A leucine in a loop of the flagellar assembly factor FliW lies where two helices of a 94-residue minibinder meet this target. Around it are aromatic side chains and loops bearing acidic residues. All structures and outcomes here come from computation, and none has been measured.

Target sequence: MNIYTKYFGNIKIDPRKIITFPKGIPAFEKSKQYVLLEIEENDNFQCLQSIENVEVAFFLIVPWNFFPDYELNIPQEDLKELKITKIEQVALYNIVSISENLQKMTANLLAPIVINQETLQGKQVILHQENYHTKHPLLFDEKKEEV

Starting binder: SKAYIRFLIKRAKILLQLLYILRLIGVDKDDLDSIVDISANFAKKLPPKQARELREVIKGVKGKERPYEERLAIVLRMIKYFKRAIAELKAMLN

Co-folded model of the target and the binder:
């Protein structure tokens, strides 16, 4: 299956790896089918690309590479919606934003992308933990690095 | 110590991936200046050889107006530096 992508041109994908977001992603609800694309040979960053809209793509991180103390209490209703019954089913990512420059790159720790790896269904889940916000600095904050 | 070398490798890999992202999204001046600043701070933590080489790669880069092709060429040189630096740091671990 061939798709147009925002950053990687036209590529061939395996349709069995398409991840369905039945409710879409907030602000992008019309896009419901996505693929994860690797950025070079490394797992720190990935790109979540809509197969339905070339302009809809998100840079993602695996949070523990940048926030080793990230702890999640995924709401029970979201676990049920995603049919998650065991931890091995969970793949988790956080959307990153580059609003002004790379040094001000932030991660949304309040609302992770949660994927059931077995069903390939995903949702952007809103956490109810007061210490997580939508714009956590990602890179080399001397205060964060020293703690 | 080997723990510190592993820390340096992890951070160098993150910088390499940011350079790949810049190549994908387009290298604007503010992003180039940002990655240069981040790299200058990282050079303070590196062994002397790797620190000197990084400072040379980024010397005179910040703050200058350039055509896109020159900004891309700088990013490609930085990618080559970080790939080499990571390999050298890994060799220190054996």
């Amino acid at each position: 299956m061939n798709i147009y992508t925002k950053y990687f041109g036209n590529i061939k994908i395996d349709p069995r790896k398409i991840i369905t977001f039945p409710k879409g992603i907030p602000a992008f609800e019309k896009s419901k089918q996505y693929v994860l694309l690797e950025i070079e040979e490394n797992d720190n960053f990935q790109c979540l690309q809509s197969i339905e809209n070339v302009e809809v793509a998100f840079f993602l991180i695996v949070p523990w590479n940048f926030f080793p103390d990230y702890e999640l209490n995924i709401p029970q209703e979201d676990l049920k919606e995603l049919k998650i019954t065991k931890i091995e089913q969970v793949a988790l990512y956080n959307i990153v934003s580059i609003s002004e420059n790379l040094q001000k790159m932030t991660a949304n720790l309040l609302a992770p992308i949660v994927i059931n790896q077995e069903t390939l269904q995903g949702k952007q889940v809103i956490l109810h933990q007061e210490n997580y916000h939508t714009k956590h600095p990602l890179l080399f904050d001397e205060k964060k690095e020293e703690v | 110590s080997k723990a510190y070398i592993r820390f340096l490798i992890k951070r160098a890999k993150i910088l390499l991936q940011l350079l790949y992202i810049l190549r994908l999204i387009g290298v604007d001046k503010d992003d180039l200046d940002s990655i240069v600043d981040i790299s200058a701070n990282f050079a303070k933590k590196l062994p002397p050889k790797q620190a000197r080489e990084l400072r040379e790669v980024i010397k005179g880069v910040k703050g200058k107006e350039r055509p896109y092709e020159e900004r891309l060429a700088i990013v490609l040189r930085m990618i080559k530096y970080f790939k080499r630096a990571i390999a050298e740091l890994k060799a220190m671990l054996n």

Each design makes one swap in the parent, the best binder so far, which at first is the starting sequence.

## Design 1: Arg23Tyr

Problem: Binder Arg23, in helix 1, forms a salt bridge with target Glu40. Would trading the parent for the Arg23Tyr variant improve predicted binding?

Solution: No, it is a lateral change, and the parent stays. Tyr23 makes no lasting contact, but binder Tyr20 gains a hydrogen bond to Glu40, which may offset the lost bridge.

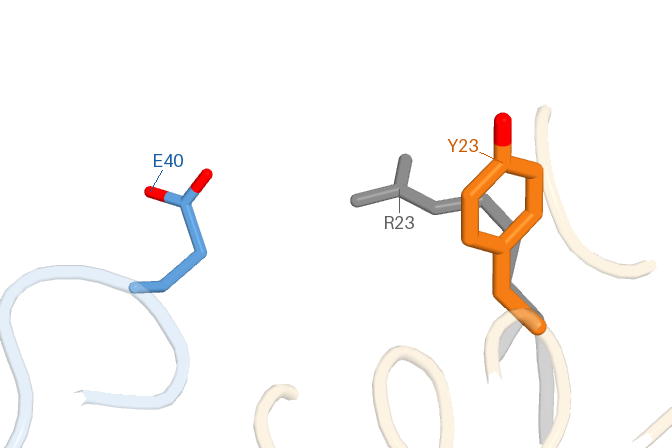
Arg23Tyr beside target Glu40, with the old side chain gray, the new one orange and the target residue blue. Each close-up shows one of several predicted models, with close polar atoms joined by dashes; the discussion ignores those that don't recur across predictions.

## Design 2: Arg11Glu

Problem: Binder Arg11, in helix 1, rests against target Glu145 in a salt bridge. Would you expect Arg11Glu to destabilise the complex?

Solution: No, predicted stability stays about the same, and the swap is not kept. Glu11 has no steady partner on the target. Since even a charge reversal is tolerated, this bridge probably contributes little.

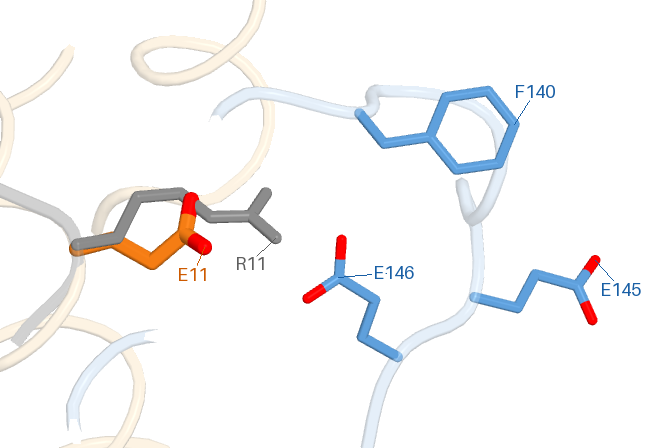
Arg11Glu with target Phe140, Glu145 and Glu146.

## Design 3: Ser34Lys

Problem: Binder Ser34, in helix 2, lies against target Gln103. Would Ser34Lys be a gain or a loss for predicted binding?

Solution: A loss, so serine stays. The variant cannot be placed reliably on the target, leaving its contacts unknown. A long, charged lysine may not fit where the small serine approaches the target loop.

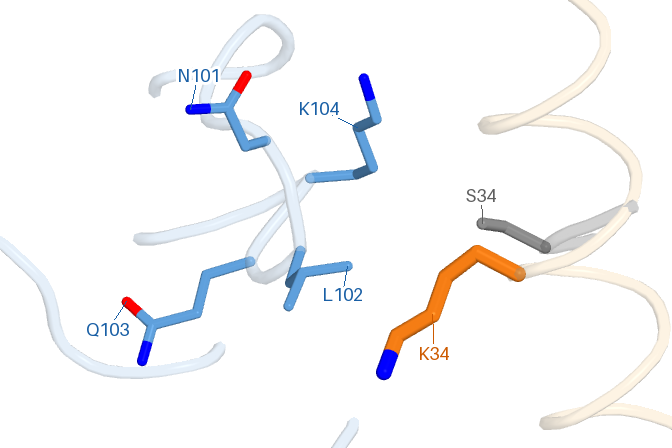
Ser34Lys with target Asn101, Leu102, Gln103 and Lys104.

## Design 4: Leu24Phe

Problem: Binder Leu24, in helix 1, nestles against target Tyr7, Phe8 and Ile39. Would adopting Leu24Phe improve the binder?

Solution: No, it is a predicted setback, and leucine is retained. No dependable binding geometry emerges. Phenylalanine is also hydrophobic, so the likely difficulty is the size and shape of its rigid ring.

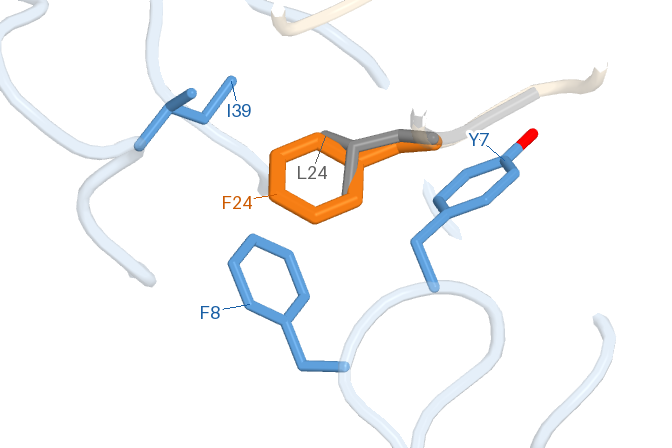
Leu24Phe with target Tyr7, Phe8 and Ile39.

## Design 5: Ile25Glu

Problem: Binder Ile25, in helix 1, touches the rings of target Tyr7 and Phe59. Would you expect Ile25Glu to destabilise the complex?

Solution: Yes, the complex is predicted to be less stable, and the parent stands. The new contacts are uncertain, but burying a carboxylate against these rings would probably strip it of water without supplying an opposite charge.

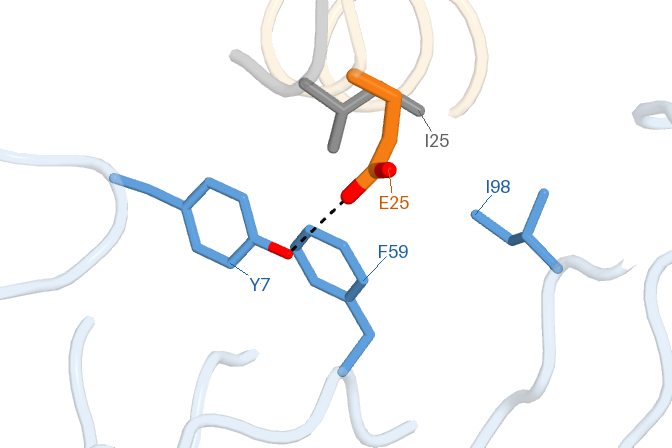
Ile25Glu with target Tyr7, Phe59 and Ile98.

## Design 6: Leu18Lys

Problem: Binder Leu18, in helix 1, sits among target Phe45, Met105 and Leu139. Would Leu18Lys be a gain or a loss for binding?

Solution: A large predicted loss, so the swap is dropped. The modelled arrangement is too uncertain to read. Lysine probably puts a charge into an oily patch that leucine's branched hydrocarbon fills well.

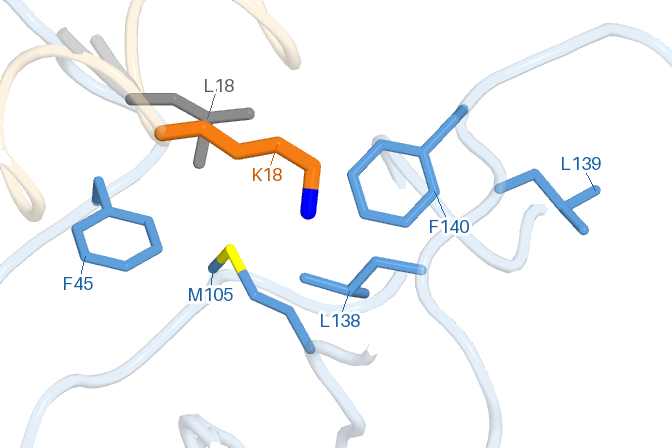
Leu18Lys with target Phe45, Met105, Leu139 and their neighbours.

## Design 7: Leu15Phe

Problem: Binder Leu15, in helix 1, has no consistent contact with the target. Would replacing the parent with Leu15Phe improve predicted binding?

Solution: No, it is a sideways move and is not carried forward. Phe15 also finds no steady partner. Elsewhere, binder Gln17 adds hydrogen bonds to target Asn42 and Asp43, and binder Tyr20 meets target Glu41, with no evident benefit.

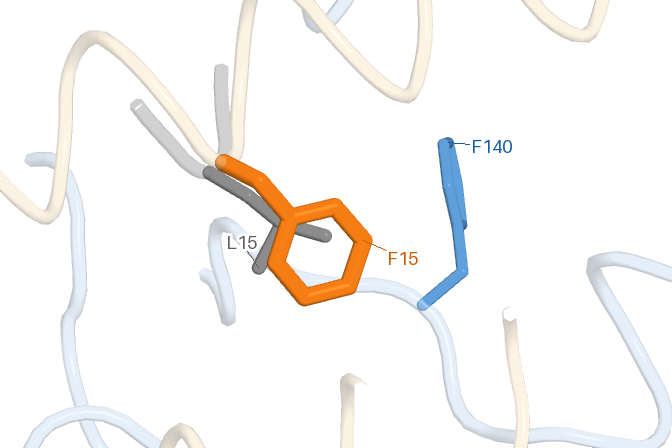
Leu15Phe with target Phe140.

## Design 8: Leu24Trp

Problem: Binder Leu24 still contacts target Tyr7, Phe8 and Ile39 from helix 1. Would you expect Leu24Trp to destabilise the complex?

Solution: Yes, predicted stability falls sharply, and leucine stays. There is no trustworthy placement to inspect. Tryptophan is larger than phenylalanine and fares worse, which suggests that this hydrophobic site has limited room.

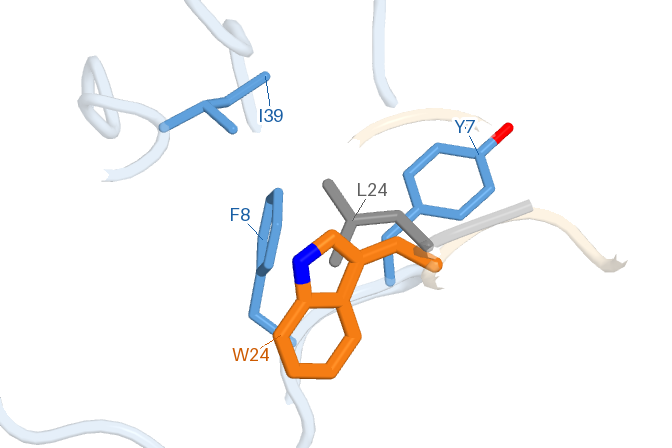
Leu24Trp with target Tyr7, Phe8 and Ile39.

## Design 9: Gln17His

Problem: Binder Gln17, in helix 1, lies against target Asn42, Asn44 and Phe45 and hydrogen-bonds to the Asn42 backbone. Would Gln17His be a gain or a loss for binding?

Solution: A large predicted loss, leaving the parent unchanged. How this variant sits on the target is unresolved. A stiff imidazole ring may crowd a loop that flexible glutamine can accommodate.

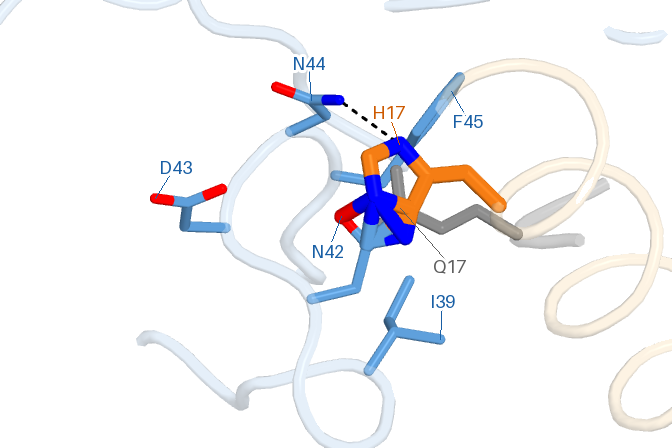
Gln17His with target Ile39, Asn42, Asp43, Asn44 and Phe45.

## Design 10: Asp31Gln

Problem: Binder Asp31, in helix 2, touches target Leu102 and hydrogen-bonds to its backbone. Would exchanging the parent for Asp31Gln improve the binder?

Solution: Yes, it is a large predicted improvement and becomes the parent. Gln31 rests against target Glu100, and their backbones share a hydrogen bond. Removing a negative charge probably lets the helix settle beside this acidic residue. Binder Gln17 and Tyr20 also gain the contacts seen with Leu15Phe, but those brought no benefit there and are a less likely explanation.

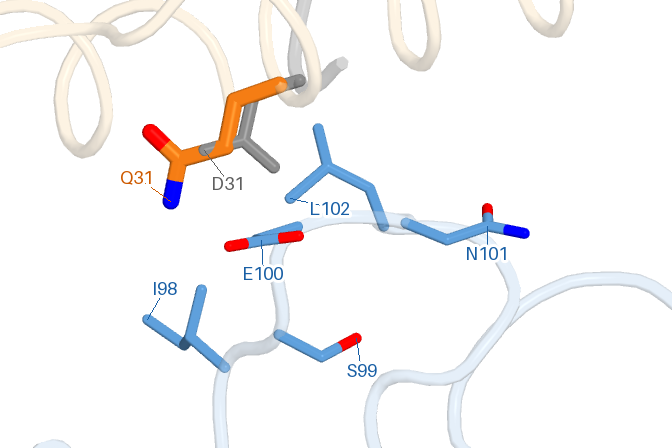
Asp31Gln with the target loop from Ile98 to Leu102.

## Design 11: Asp28Thr

Problem: In the parent, which now carries Gln31, binder loop residue Asp28 lies near the like charge of target Glu100. Would you expect Asp28Thr to destabilise the complex?

Solution: No, the complex is predicted to be stabilised, and Thr28 joins Gln31 in the parent. Threonine touches Glu100 and hydrogen-bonds to it. The gain plausibly comes from replacing a repelling charge with a neutral hydrogen-bond donor.

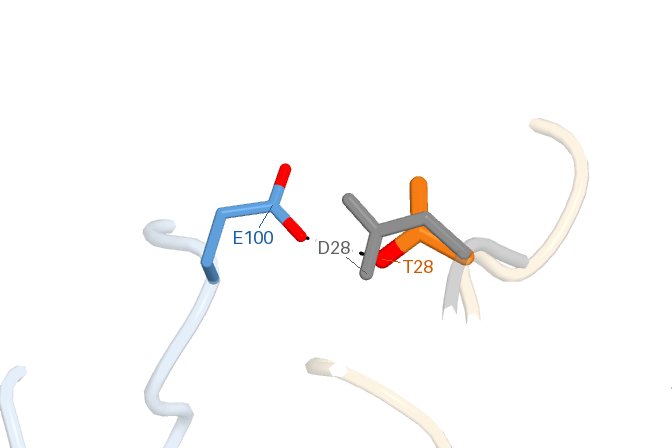
Asp28Thr with target Glu100.

## Design 12: Asn41Tyr

Problem: Binder Asn41, in helix 2, makes no sustained target contact in this parent. Would Asn41Tyr be a gain or a loss for predicted binding?

Solution: Neither one, so asparagine stays. Tyr41 reaches target Glu142, but a ring against a charged, probably exposed side chain may add little.

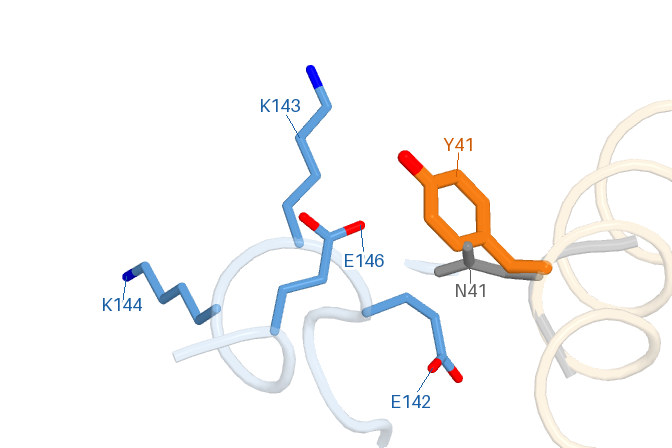
Asn41Tyr with target Glu142, Lys143, Lys144 and Glu146.

## Design 13: Asp30Asn

Problem: Binder Asp30, in helix 2, touches target Glu100, bringing negative charges together. Would moving to Asp30Asn improve predicted binding?

Solution: No, it is a lateral change and is not kept. Asn30 preserves the contact without the charge. The contacts do not explain why neutralising this position makes so little difference when the swaps at binder positions 28 and 31 help.

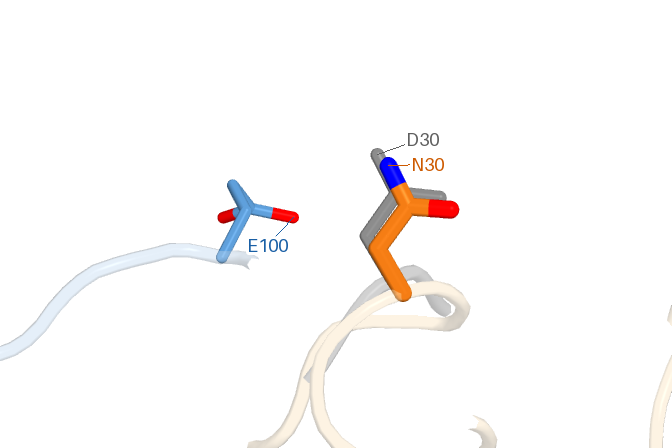
Asp30Asn with target Glu100.

## Design 14: Asn41Asp

Problem: Binder Asn41, in helix 2, still lacks a regular target partner. Would you expect Asn41Asp to destabilise the complex?

Solution: No, computed stability is about the same, and the parent stands. Asp41 also stays unengaged, while binder Leu15 and Ile38 pick up contacts with target Phe140. With both tyrosine and aspartate tolerated, position 41 appears to matter little.

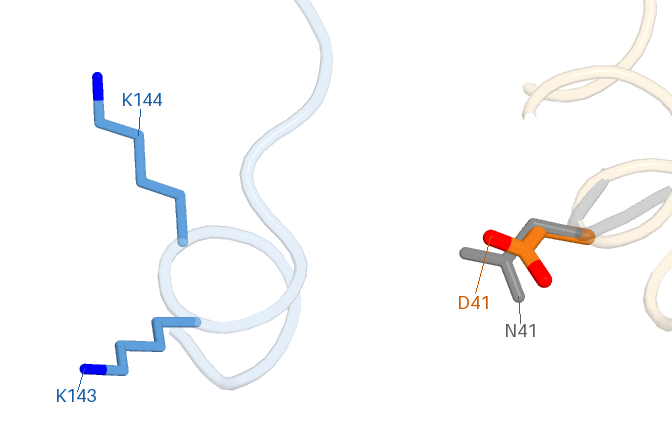
Asn41Asp with target Lys143 and Lys144.

## Design 15: Ile35Trp

Problem: Binder Ile35, in helix 2, leans on target Leu102. Would Ile35Trp be a gain or a loss for predicted binding?

Solution: Neither one, and isoleucine is retained. Trp35 keeps the Leu102 contact, binder Gln31 gains one there, and binder Gln17 hydrogen-bonds to the target Asn44 backbone. However, binder Leu18 parts from target Phe45 and Leu139, and binder Ser34 loses a hydrogen bond to target Asn101. These changes may cancel out.

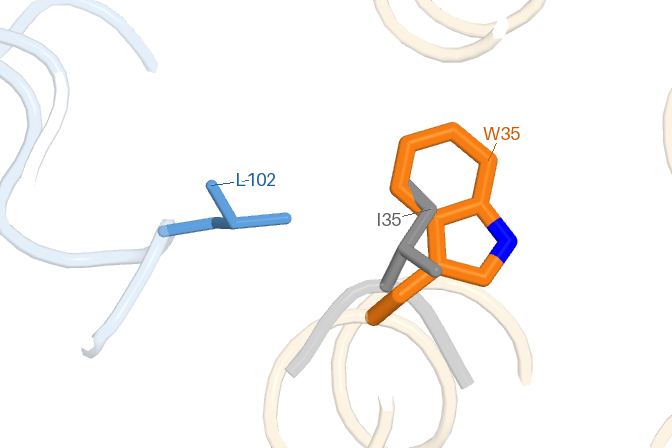
Ile35Trp with target Leu102.

## Design 16: Gln17Gly

Problem: Binder Gln17, in helix 1, now hydrogen-bonds to target Asn42, Asp43 and Asn44 and touches Phe45. Would trading the parent for Gln17Gly improve the binder?

Solution: Yes, it is a predicted improvement and is kept. Gly17 only grazes Asn42 and Phe45. Binder Lys13 gains a backbone hydrogen bond to Asn42, binder Tyr20 trades target Glu41 for Ile39, and binder Arg23 settles against target Glu40. Although glycine usually weakens a helix, removing the side chain may let this one fit the target loop more closely. Tight space would also account for the histidine result.

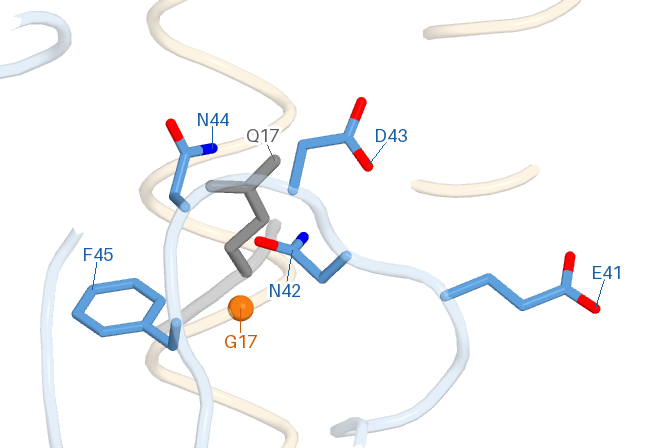
Gln17Gly with target residues Glu41 through Phe45.

## The resulting binder

The best design combines Asp31Gln, Asp28Thr and Gln17Gly. It is predicted to bind far better than the start, and its interface is modelled with confidence.

Final sequence: SKAYIRFLIKRAKILLGLLYILRLIGVTKDQLDSIVDISANFAKKLPPKQARELREVIKGVKGKERPYEERLAIVLRMIKYFKRAIAELKAMLN

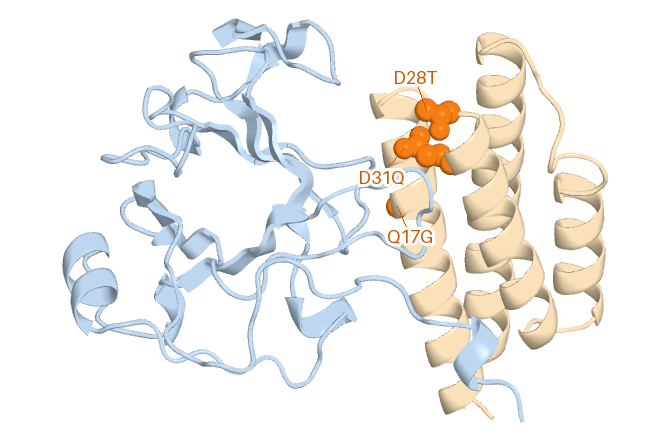
The whole final complex, with the target pale blue, the binder pale orange and the side chains that differ from the start as orange spheres.

## What FliW wants from a binder

The predictions favor a hydrophobic face of moderately sized aliphatic side chains on helix 1. In the final model, binder Leu18 meets target Leu102 and Met105, binder Leu24 meets target Tyr7, Phe8 and Ile39, and binder Ile25 meets target Tyr7 and Phe59. Binder Ile14, Ile21 and Leu22 extend this face, though no swap tests them. On helix 2, position 35 covers target Leu102 with either isoleucine or tryptophan.

Beside target Glu100, the predictions favor neutral polar residues, namely threonine at binder position 28 and glutamine at 31. Opposite the target's Asn42 loop, they favor glycine at 17. The swaps tried at binder positions 11, 15, 23, 30 and 41 make little difference.

In the binder, the predictions argue against lysine at 18 or glutamate at 25 within the hydrophobic face, aspartate at 28 or 31, and added bulk where room seems short: aromatic rings at 24, histidine at 17 and lysine at 34.